Side-chain replacements in a nanobody modeled against a Streptomyces vWA domain-containing protein

The starting design was a nanobody that lay across a helical face of a vWA domain-containing protein from Streptomyces and reached into the adjoining loops. All complexes were modeled, and the binding outcomes were predicted from those models rather than measured.

Target sequence: MERLVADYGDPARASTDQVVFLLDFSRSMRGERIAELRSAFAGLSGADPTSTGKFARFYCGERLTVVRFGGGVLEERTVTVRGDGDRRTLDKVVADGGFDDSTAVWSALDRGYAIAADAVADEPQRSVSIVLMTDGESNSGIGYEEFLRRHGRLGAAVREVPTFSVHFGEADAGSLKRAAAATGGRMVDANLSSLSDAFKEIRGCH

Starting nanobody: QVQLQESGGGLVQAGGSLRLSCAASGNTSNLYAMGWYRQAPGKEREFVAAIFWNGSATYADSVKGRFTISRDNAKNTVYLQMNSLKPEDTAVYYCASFFKKYWGQGTQVTVSS

Structure prediction before any mutation:
């Protein structure tokens, strides 16, 4: 355990400094989908204290932001991760969160890029990644074309922030693949091998 | 690898109760979340309940209030207490893990009217 943590840690060098999780808490996510979402989040964030090995925990002082969304932002929390207590704080936001009747996927992405813009403005060398976890349905907020227009007006460093989409069940994968591709990321299935691959691309301590 | 073995199924009258068990063996260190699915004849497999390492749980709407999932980490065992059973609950019940997908072989539950 400690040796694997040491192998991951060089916070002064090539770390991704912030990961923004956009977590769909709309009504359609209840039941199996929220169980899958929470499991994927625990694996990617290191919130599960029983996780070991290549599902690396963030120990380099990375910032993890969780945005729970439905028709709007339901809850937003950022922590700088130095230990398990910080990860438990984020797990509580995910575990205790309520659901909303509406889903505004493109507005959530727009909020994600606003957070990224603030992060880059505060620390221009900061590397940011966005992880969108959703079943792909969007029925409120701005539309896809409006999101693309707003995204296109961002500064280059922020526009190039990748979005990785994690889809669940029978989700509409087409729209999610288009969003991920347009923003320099990719779609990731919520399963063990796909999460391992995502760690290689979105980990903070590269 | 991980093996999952269900037990506790059987025939029960409507309104009755059963308790299913799922014993995990092998390399169980990565079993963050475990749960139950069921599949009735001619229907798709559906989610029933899940429980996480810290004991929190989530349920399908169709069983909420009647079923309770629990776990005993010392025994690597997950339980499903099924109360107020209805004929609609008749199915093969499968134990499963979530982060790394392992499946049990299933146990039959039959609820007679």
């Amino acid at each position: 355990m400690e040796r694997l943590v040491a192998d991951y840690g060089d916070p002064a060098r090539a770390s991704t400094d912030q990961v923004v999780f956009l977590l769909d808490f709309s009504r359609s996510m209840r039941g199996e989908r929220i169980a899958e979402l929470r499991s994927a989040f625990a694996g990617l964030s290191g919130a599960d204290p029983t996780s070991t090995g290549k599902f690396a925990r963030f120990y380099c002082g990375e910032r993890l932001t969780v945005v729970r969304f439905g028709g709007g932002v339901l809850e937003e929390r950022t922590v700088t991760v130095r230990g398990d207590g910080d990860r438990r704080t984020l797990d509580k936001v995910v575990a205790d969160g309520g659901f909303d009747d509406s889903t505004a996927v493109w507005s959530a992405l727009d909020r994600g890029y606003a957070i990224a813009a603030d992060a880059v403005a505060d620390e221009p060398q900061r590397s940011v990644s966005i992880v969108l976890m959703t079943d792909g349905e969007s029925n409120s907020g701005i539309g896809y074309e409006e999101f693309l227009r707003r995204h296109g007006r961002l500064g280059a460093a922020v526009r190039e922030v990748p979005t990785f989409s994690v889809h669940f069940g029978e989700a509409d994968a087409g729209s999610l693949k288009r969003a991920a591709a347009a923003t320099g990321g990719r779609m990731v299935d919520a399963n063990l091998s796909s999460l391992s691959d995502a760690f290689k691309e979105i980990r903070g301590c590269h | 690898q991980v093996q999952l073995q269900e037990s506790g199924g059987g025939l029960v009258q409507a309104g009755g109760s059963l308790r299913l068990s799922c014993a995990a063996s092998g390399n169980t260190s990565n079993l963050y979340a475990m749960g139950w699915y069921r599949q009735a004849p001619g229907k798709e497999r559906e989610f029933v309940a899940a429980i996480f390492w810290n004991g929190s749980a989530t349920y399908a709407d169709s069983v909420k209030g009647r079923f309770t999932i629990s776990r005993d980490n010392a025994k690597n065992t997950v339980y499903l207490q099924m109360n107020s059973l209805k004929p609609e609950d008749t199915a093969v019940y499968y134990c499963a893990s979530f982060f790394k997908k392992y499946w049990g072989q299933g146990t039959q539950v039959t609820v007679s009217s």

Numbering ran sequentially along each chain, not by an antibody scheme. The binder's framework residues Y37 and F47 met target E32, while its F52 (CDR2) and F98 (CDR3) rested on target A35. Binder Y32 (CDR1) and F99 (CDR3) lay further along that helix, and W53 (CDR2) covered the target's loop residue P49. Each step altered the parent, the best design up to that point.

The first step changed Y to L at position 32 and N to Y at position 54 in CDR2. The tyrosine had lain against target R38, S39, A42 and D48, and the asparagine had grazed target R38 and D91. The variant was predicted to bind less well than the parent. It had no reliable pose, so any explanation was tentative, but leucine lacked both the flat ring and the hydroxyl suited to this partly charged patch.

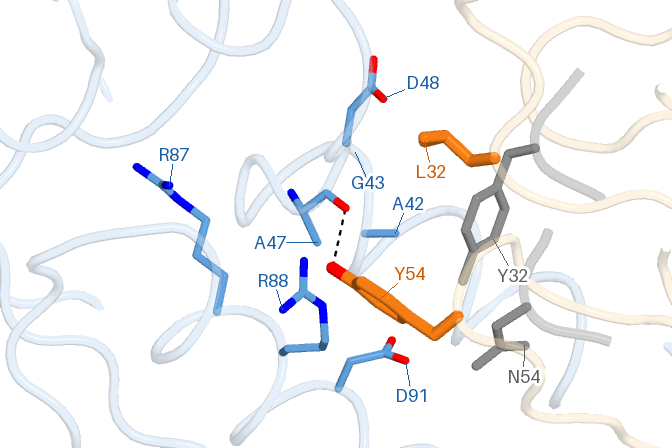
Y to L at position 32 and N to Y at position 54, with old side chains gray, new ones orange and target residues, including A42, D48 and D91, blue. Each close-up shows one of several predicted models, with close polar atoms joined by dashes; a bond that most other predictions lack is treated as absent in the text.

The next step changed Y to R at that same position 32 and F to W at position 52, where phenylalanine had contacted target A35 and R38. Predicted binding was impaired, and the placement was uncertain. The new arginine might have been repelled by target R38, or the larger ring might have crowded the helix.

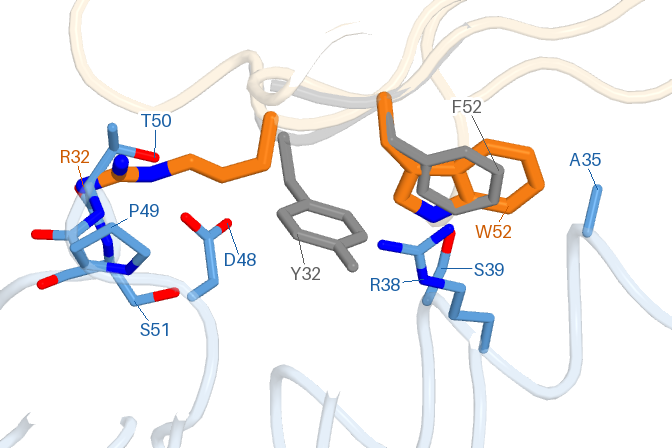
Y to R at position 32 and F to W at position 52, overlaid on the parent's pose near target A35, R38 and D48.

N to R at position 54, at the edge of the interface, was paired with S to M at position 56, whose serine had hydrogen-bonded to target R38. Together they were expected to weaken binding. No dependable pose emerged, though methionine could not have replaced the hydroxyl, and arginine would have added positive charge near target R38.

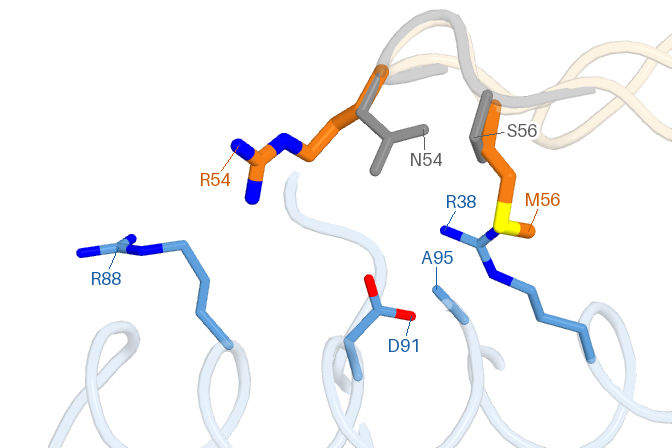
N to R at position 54 and S to M at position 56, overlaid on the parent's pose near target R38 and D91.

T to D at position 58 in CDR2 came with K to R at position 100 in CDR3. The threonine had brushed target G31 and I34, and the lysine target L192. The parent was predicted to remain the better binder. The variant's position was unresolved, but a carboxylate beside those nonpolar residues was a plausible liability.

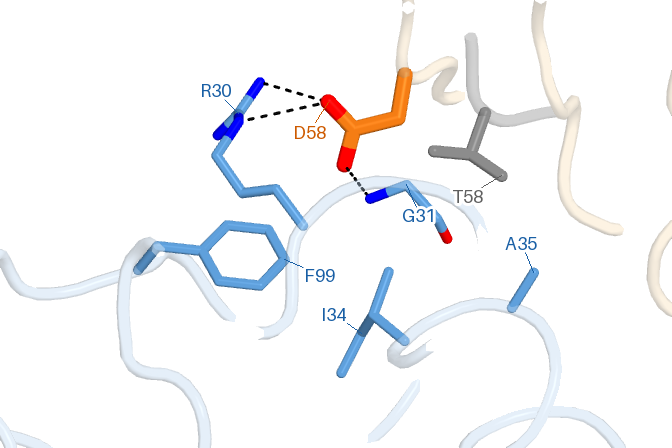
T to D at position 58, near target R30, G31 and I34.

In CDR3, F to N at position 98 accompanied K to S at position 101. The ring had rested on target A35, and the lysine had just reached target E36. The computed effect was to reduce binding, with no trustworthy pose. Losing either nonpolar cover or a complementary charge could have been responsible.

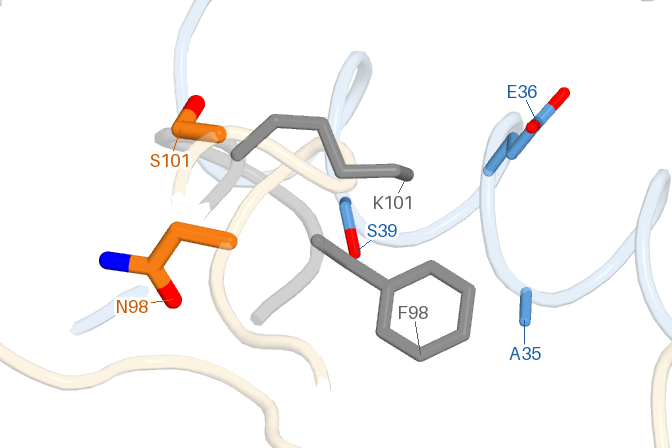
F to N at position 98 and K to S at position 101, overlaid on the parent's pose near target A35, E36 and S39.

N to M at position 30, a CDR1 site in light contact with target T50, was combined with S to A at position 56, the partner of target R38. Modeled binding was poorer, and the nanobody could not be placed with confidence. Removal of the serine hydroxyl again offered a possible, unisolated cause.

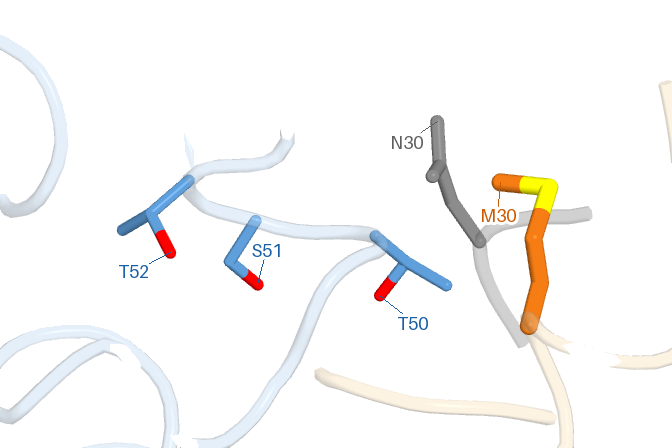
N to M at position 30, beside target T50, S51 and T52.

F to E at position 52 and W to Y at position 53 altered the rings lying on target A35 and R38 and on target P49, respectively. The pair was predicted to weaken binding and left the pose in doubt. Glutamate might have paired with target R38, but was probably a poor cover for the alanine.

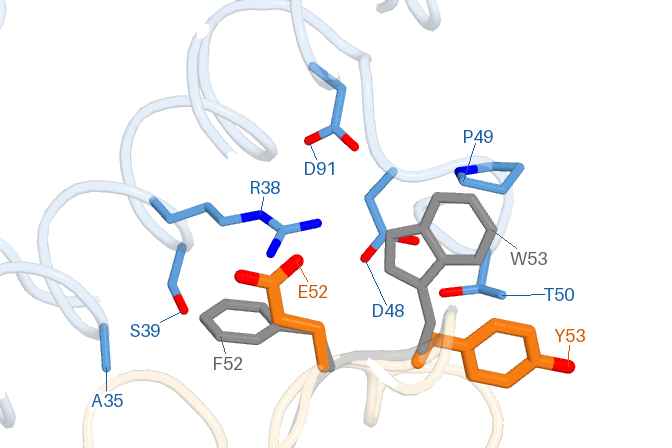
F to E at position 52 and W to Y at position 53, overlaid on the parent's pose near target A35, R38 and P49.

T to V at position 58, beside target G31 and I34, was joined by F to Y at position 99, which had packed against target S39, G43, L192 and L195. The variant was predicted to outperform the parent by a wide margin, and took its place. Valine settled against target G31 and I34, while tyrosine kept the serine and leucine contacts and exchanged target G43 for A40. A nonpolar group in place of threonine's hydroxyl plausibly suited the isoleucine, although the credit could not be divided.

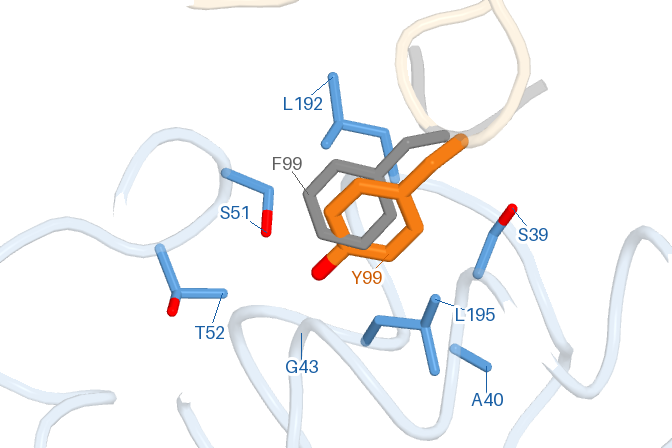
F to Y at position 99, among target S39, A40, G43, L192 and L195.

A to W at position 50 in CDR2, where alanine had grazed target A35, came with Y to T at position 99, between target S39, A40, L192 and L195. Predicted binding was greatly reduced, and no credible pose remained. Tryptophan probably needed more room than was available, and threonine may have been too short to span the helices.

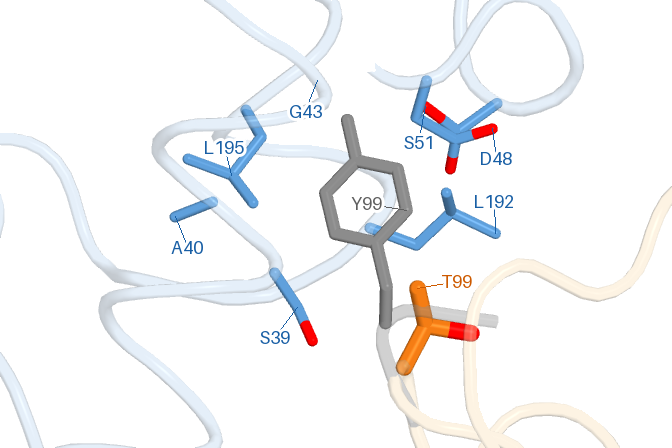
Y to T at position 99, overlaid on the parent's pose near target S39, A40, L192 and L195.

N to G at position 30, still lightly touching target T50, accompanied Y to S at position 32. In this parent the tyrosine had packed on target A42 and D48 and hydrogen-bonded to D91. Predicted binding improved, and both replacements were carried forward. Glycine remained near target T50, serine hydrogen-bonded to target D48, and binder W53 gained contact with target A42. Smaller side chains may have let the loops settle, and the ring at position 32 was evidently dispensable here.

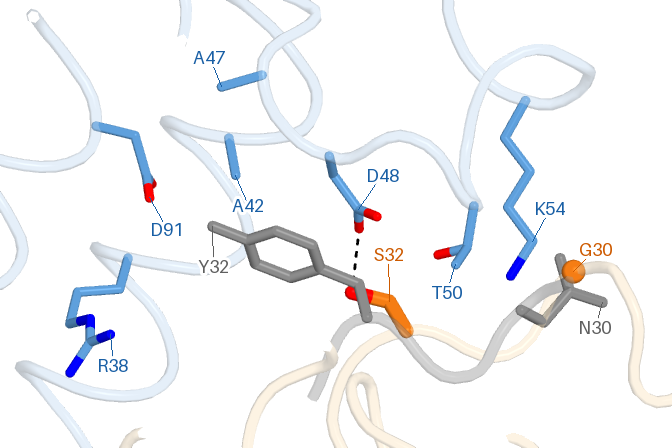
N to G at position 30 and Y to S at position 32, near target A42, D48, T50 and D91.

G to T at position 30, near target T50, was tried with S to G at position 32, the hydrogen-bond partner of target D48. The pair was expected to leave binding about as it was, so the parent stayed. Threonine packed against target K54 and F55, glycine lost the hydrogen bond, and binder Y99 traded target L192 and L195 for F199. Gains and losses may have cancelled.

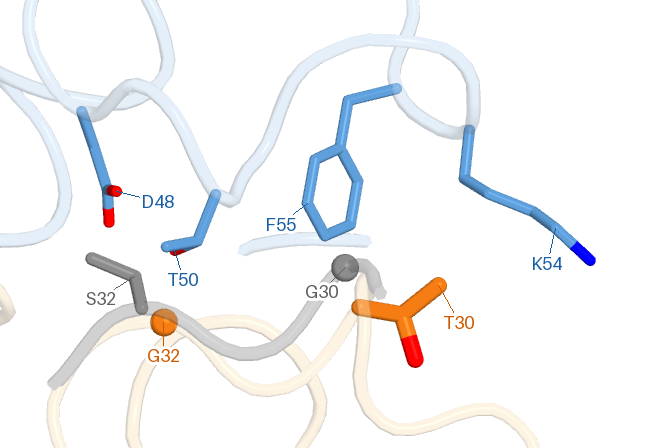
G to T at position 30 and S to G at position 32, with the parent overlaid on the new pose near target D48, T50, K54 and F55.

S to Y at position 32, again at the bond to target D48, came with K to W at position 100, whose lysine by then formed salt bridges with target E32 and E36. The variant was computed to outperform the parent and succeeded it. The pose shifted, and the restored tyrosine hydrogen-bonded to target R38 and D91 while also packing on A42, D48 and P49. Tryptophan only skimmed target F55, S193 and S196. Binder K101 gained a salt bridge to target E32, perhaps compensating for the lost lysine, and the backbone of binder G30 bonded to target T50. The gain may have reflected this resettling as much as either side chain.

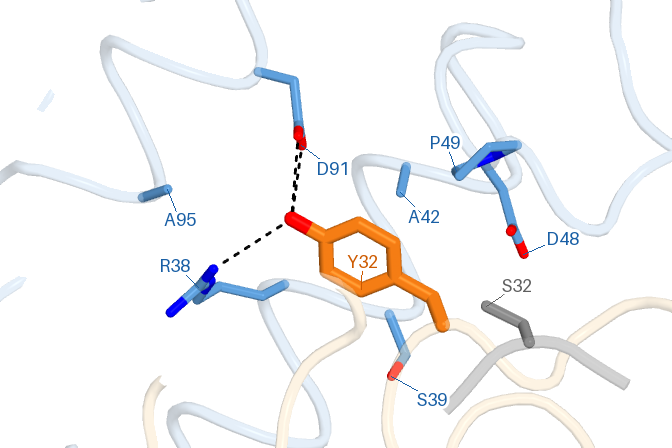
S to Y at position 32, among target R38, A42, D48, P49 and D91.

W to P at position 53, which had covered target P49 and T50, was paired with S to T at position 56, by then barely reaching target R38. The modeled effect was a large reduction in binding. Threonine hydrogen-bonded to target R38, but proline only brushed T50. Binder G30 lost its backbone bond, and binder Y32 its packing on target P49 and D91. The new bond apparently could not offset the looser hold on the target's loop.

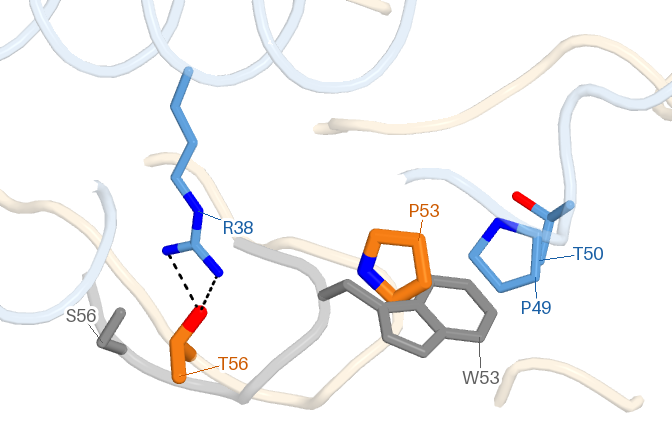
W to P at position 53 and S to T at position 56, near target R38, P49 and T50.

A to S at position 50, next to target A35, accompanied F to G at position 52, which had lain over target I34, A35 and R38. Predicted binding was severely impaired, and the pose became uncertain. Removing the ring probably left a gap over the helix that serine could not fill.

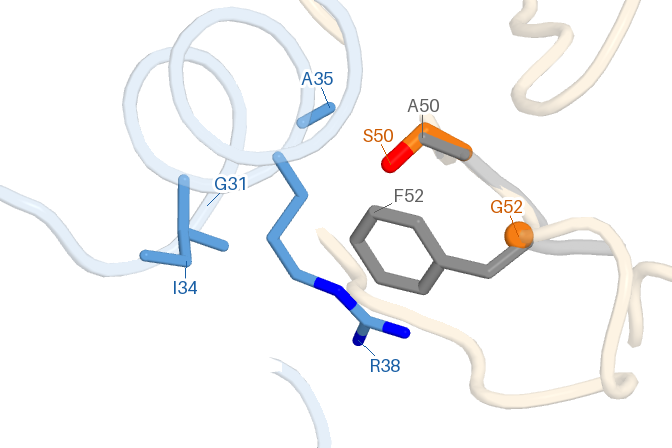
A to S at position 50 and F to G at position 52, overlaid on the parent's pose near target I34, A35 and R38.

In CDR1, S to A at position 29 came with G to P at position 30. The serine had grazed target T50 and S51, and the glycine backbone had hydrogen-bonded to T50. The pair was predicted to weaken binding greatly. Both new residues made only faint contact, the backbone bonds from binder positions 30 and 31 to target T50 disappeared, and binder Y32 and W53 left target P49. Proline, rigid and lacking an amide hydrogen, was the likelier cause.

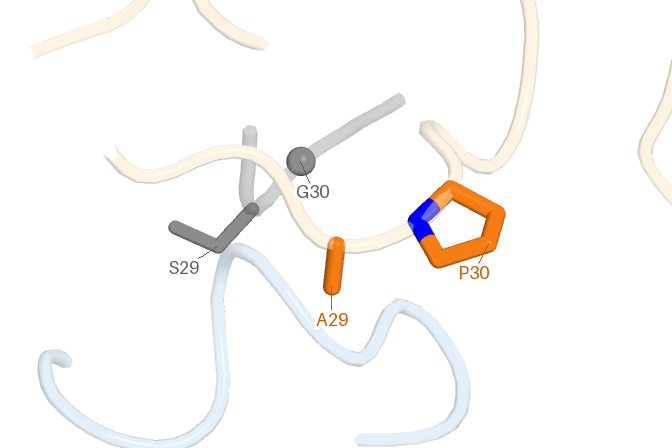
S to A at position 29 and G to P at position 30, with the parent overlaid on the new pose.

The best design overall carried N to G at position 30, T to V at position 58, F to Y at position 99 and K to W at position 100, with its original Y32 restored. It had a confidently modeled interface and was predicted to bind far better than the starting nanobody.

Final nanobody: QVQLQESGGGLVQAGGSLRLSCAASGNTSGLYAMGWYRQAPGKEREFVAAIFWNGSAVYADSVKGRFTISRDNAKNTVYLQMNSLKPEDTAVYYCASFYWKYWGQGTQVTVSS

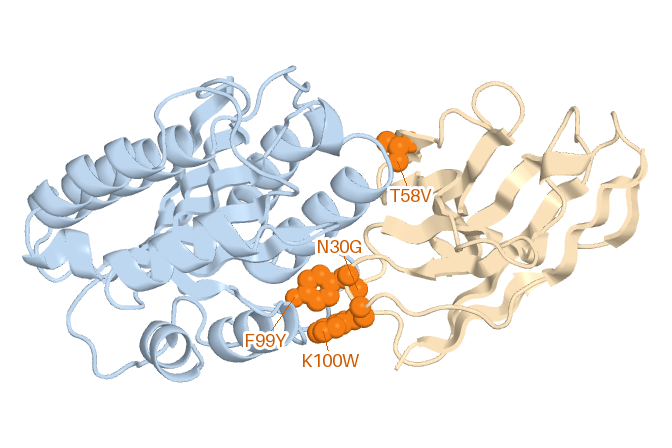
The final complex, with the target pale blue, the binder pale orange and side chains differing from the start as orange spheres.

Although replacements were only tested in pairs, the predictions favored aromatic cover of the target's helix, with binder F52 and F98 over target A35 and binder Y99 against target S39 and A40. They also favored a small nonpolar residue at binder position 58, near target G31. The target's acidic E32 and E36 were suited by binder K101, with framework Y37 and F47 also meeting E32. At the target's loop, the preferred arrangement placed binder W53 on P49 and left the CDR1 backbone free to bond to T50. Binder position 32 took serine or tyrosine in the improved designs, offering a hydroxyl to target D48 or to R38 and D91. The predictions argued against variants with proline at binder positions 30 or 53, bulk at 50, an acid at 58, or small or charged residues in place of the rings at 52, 98 and 99.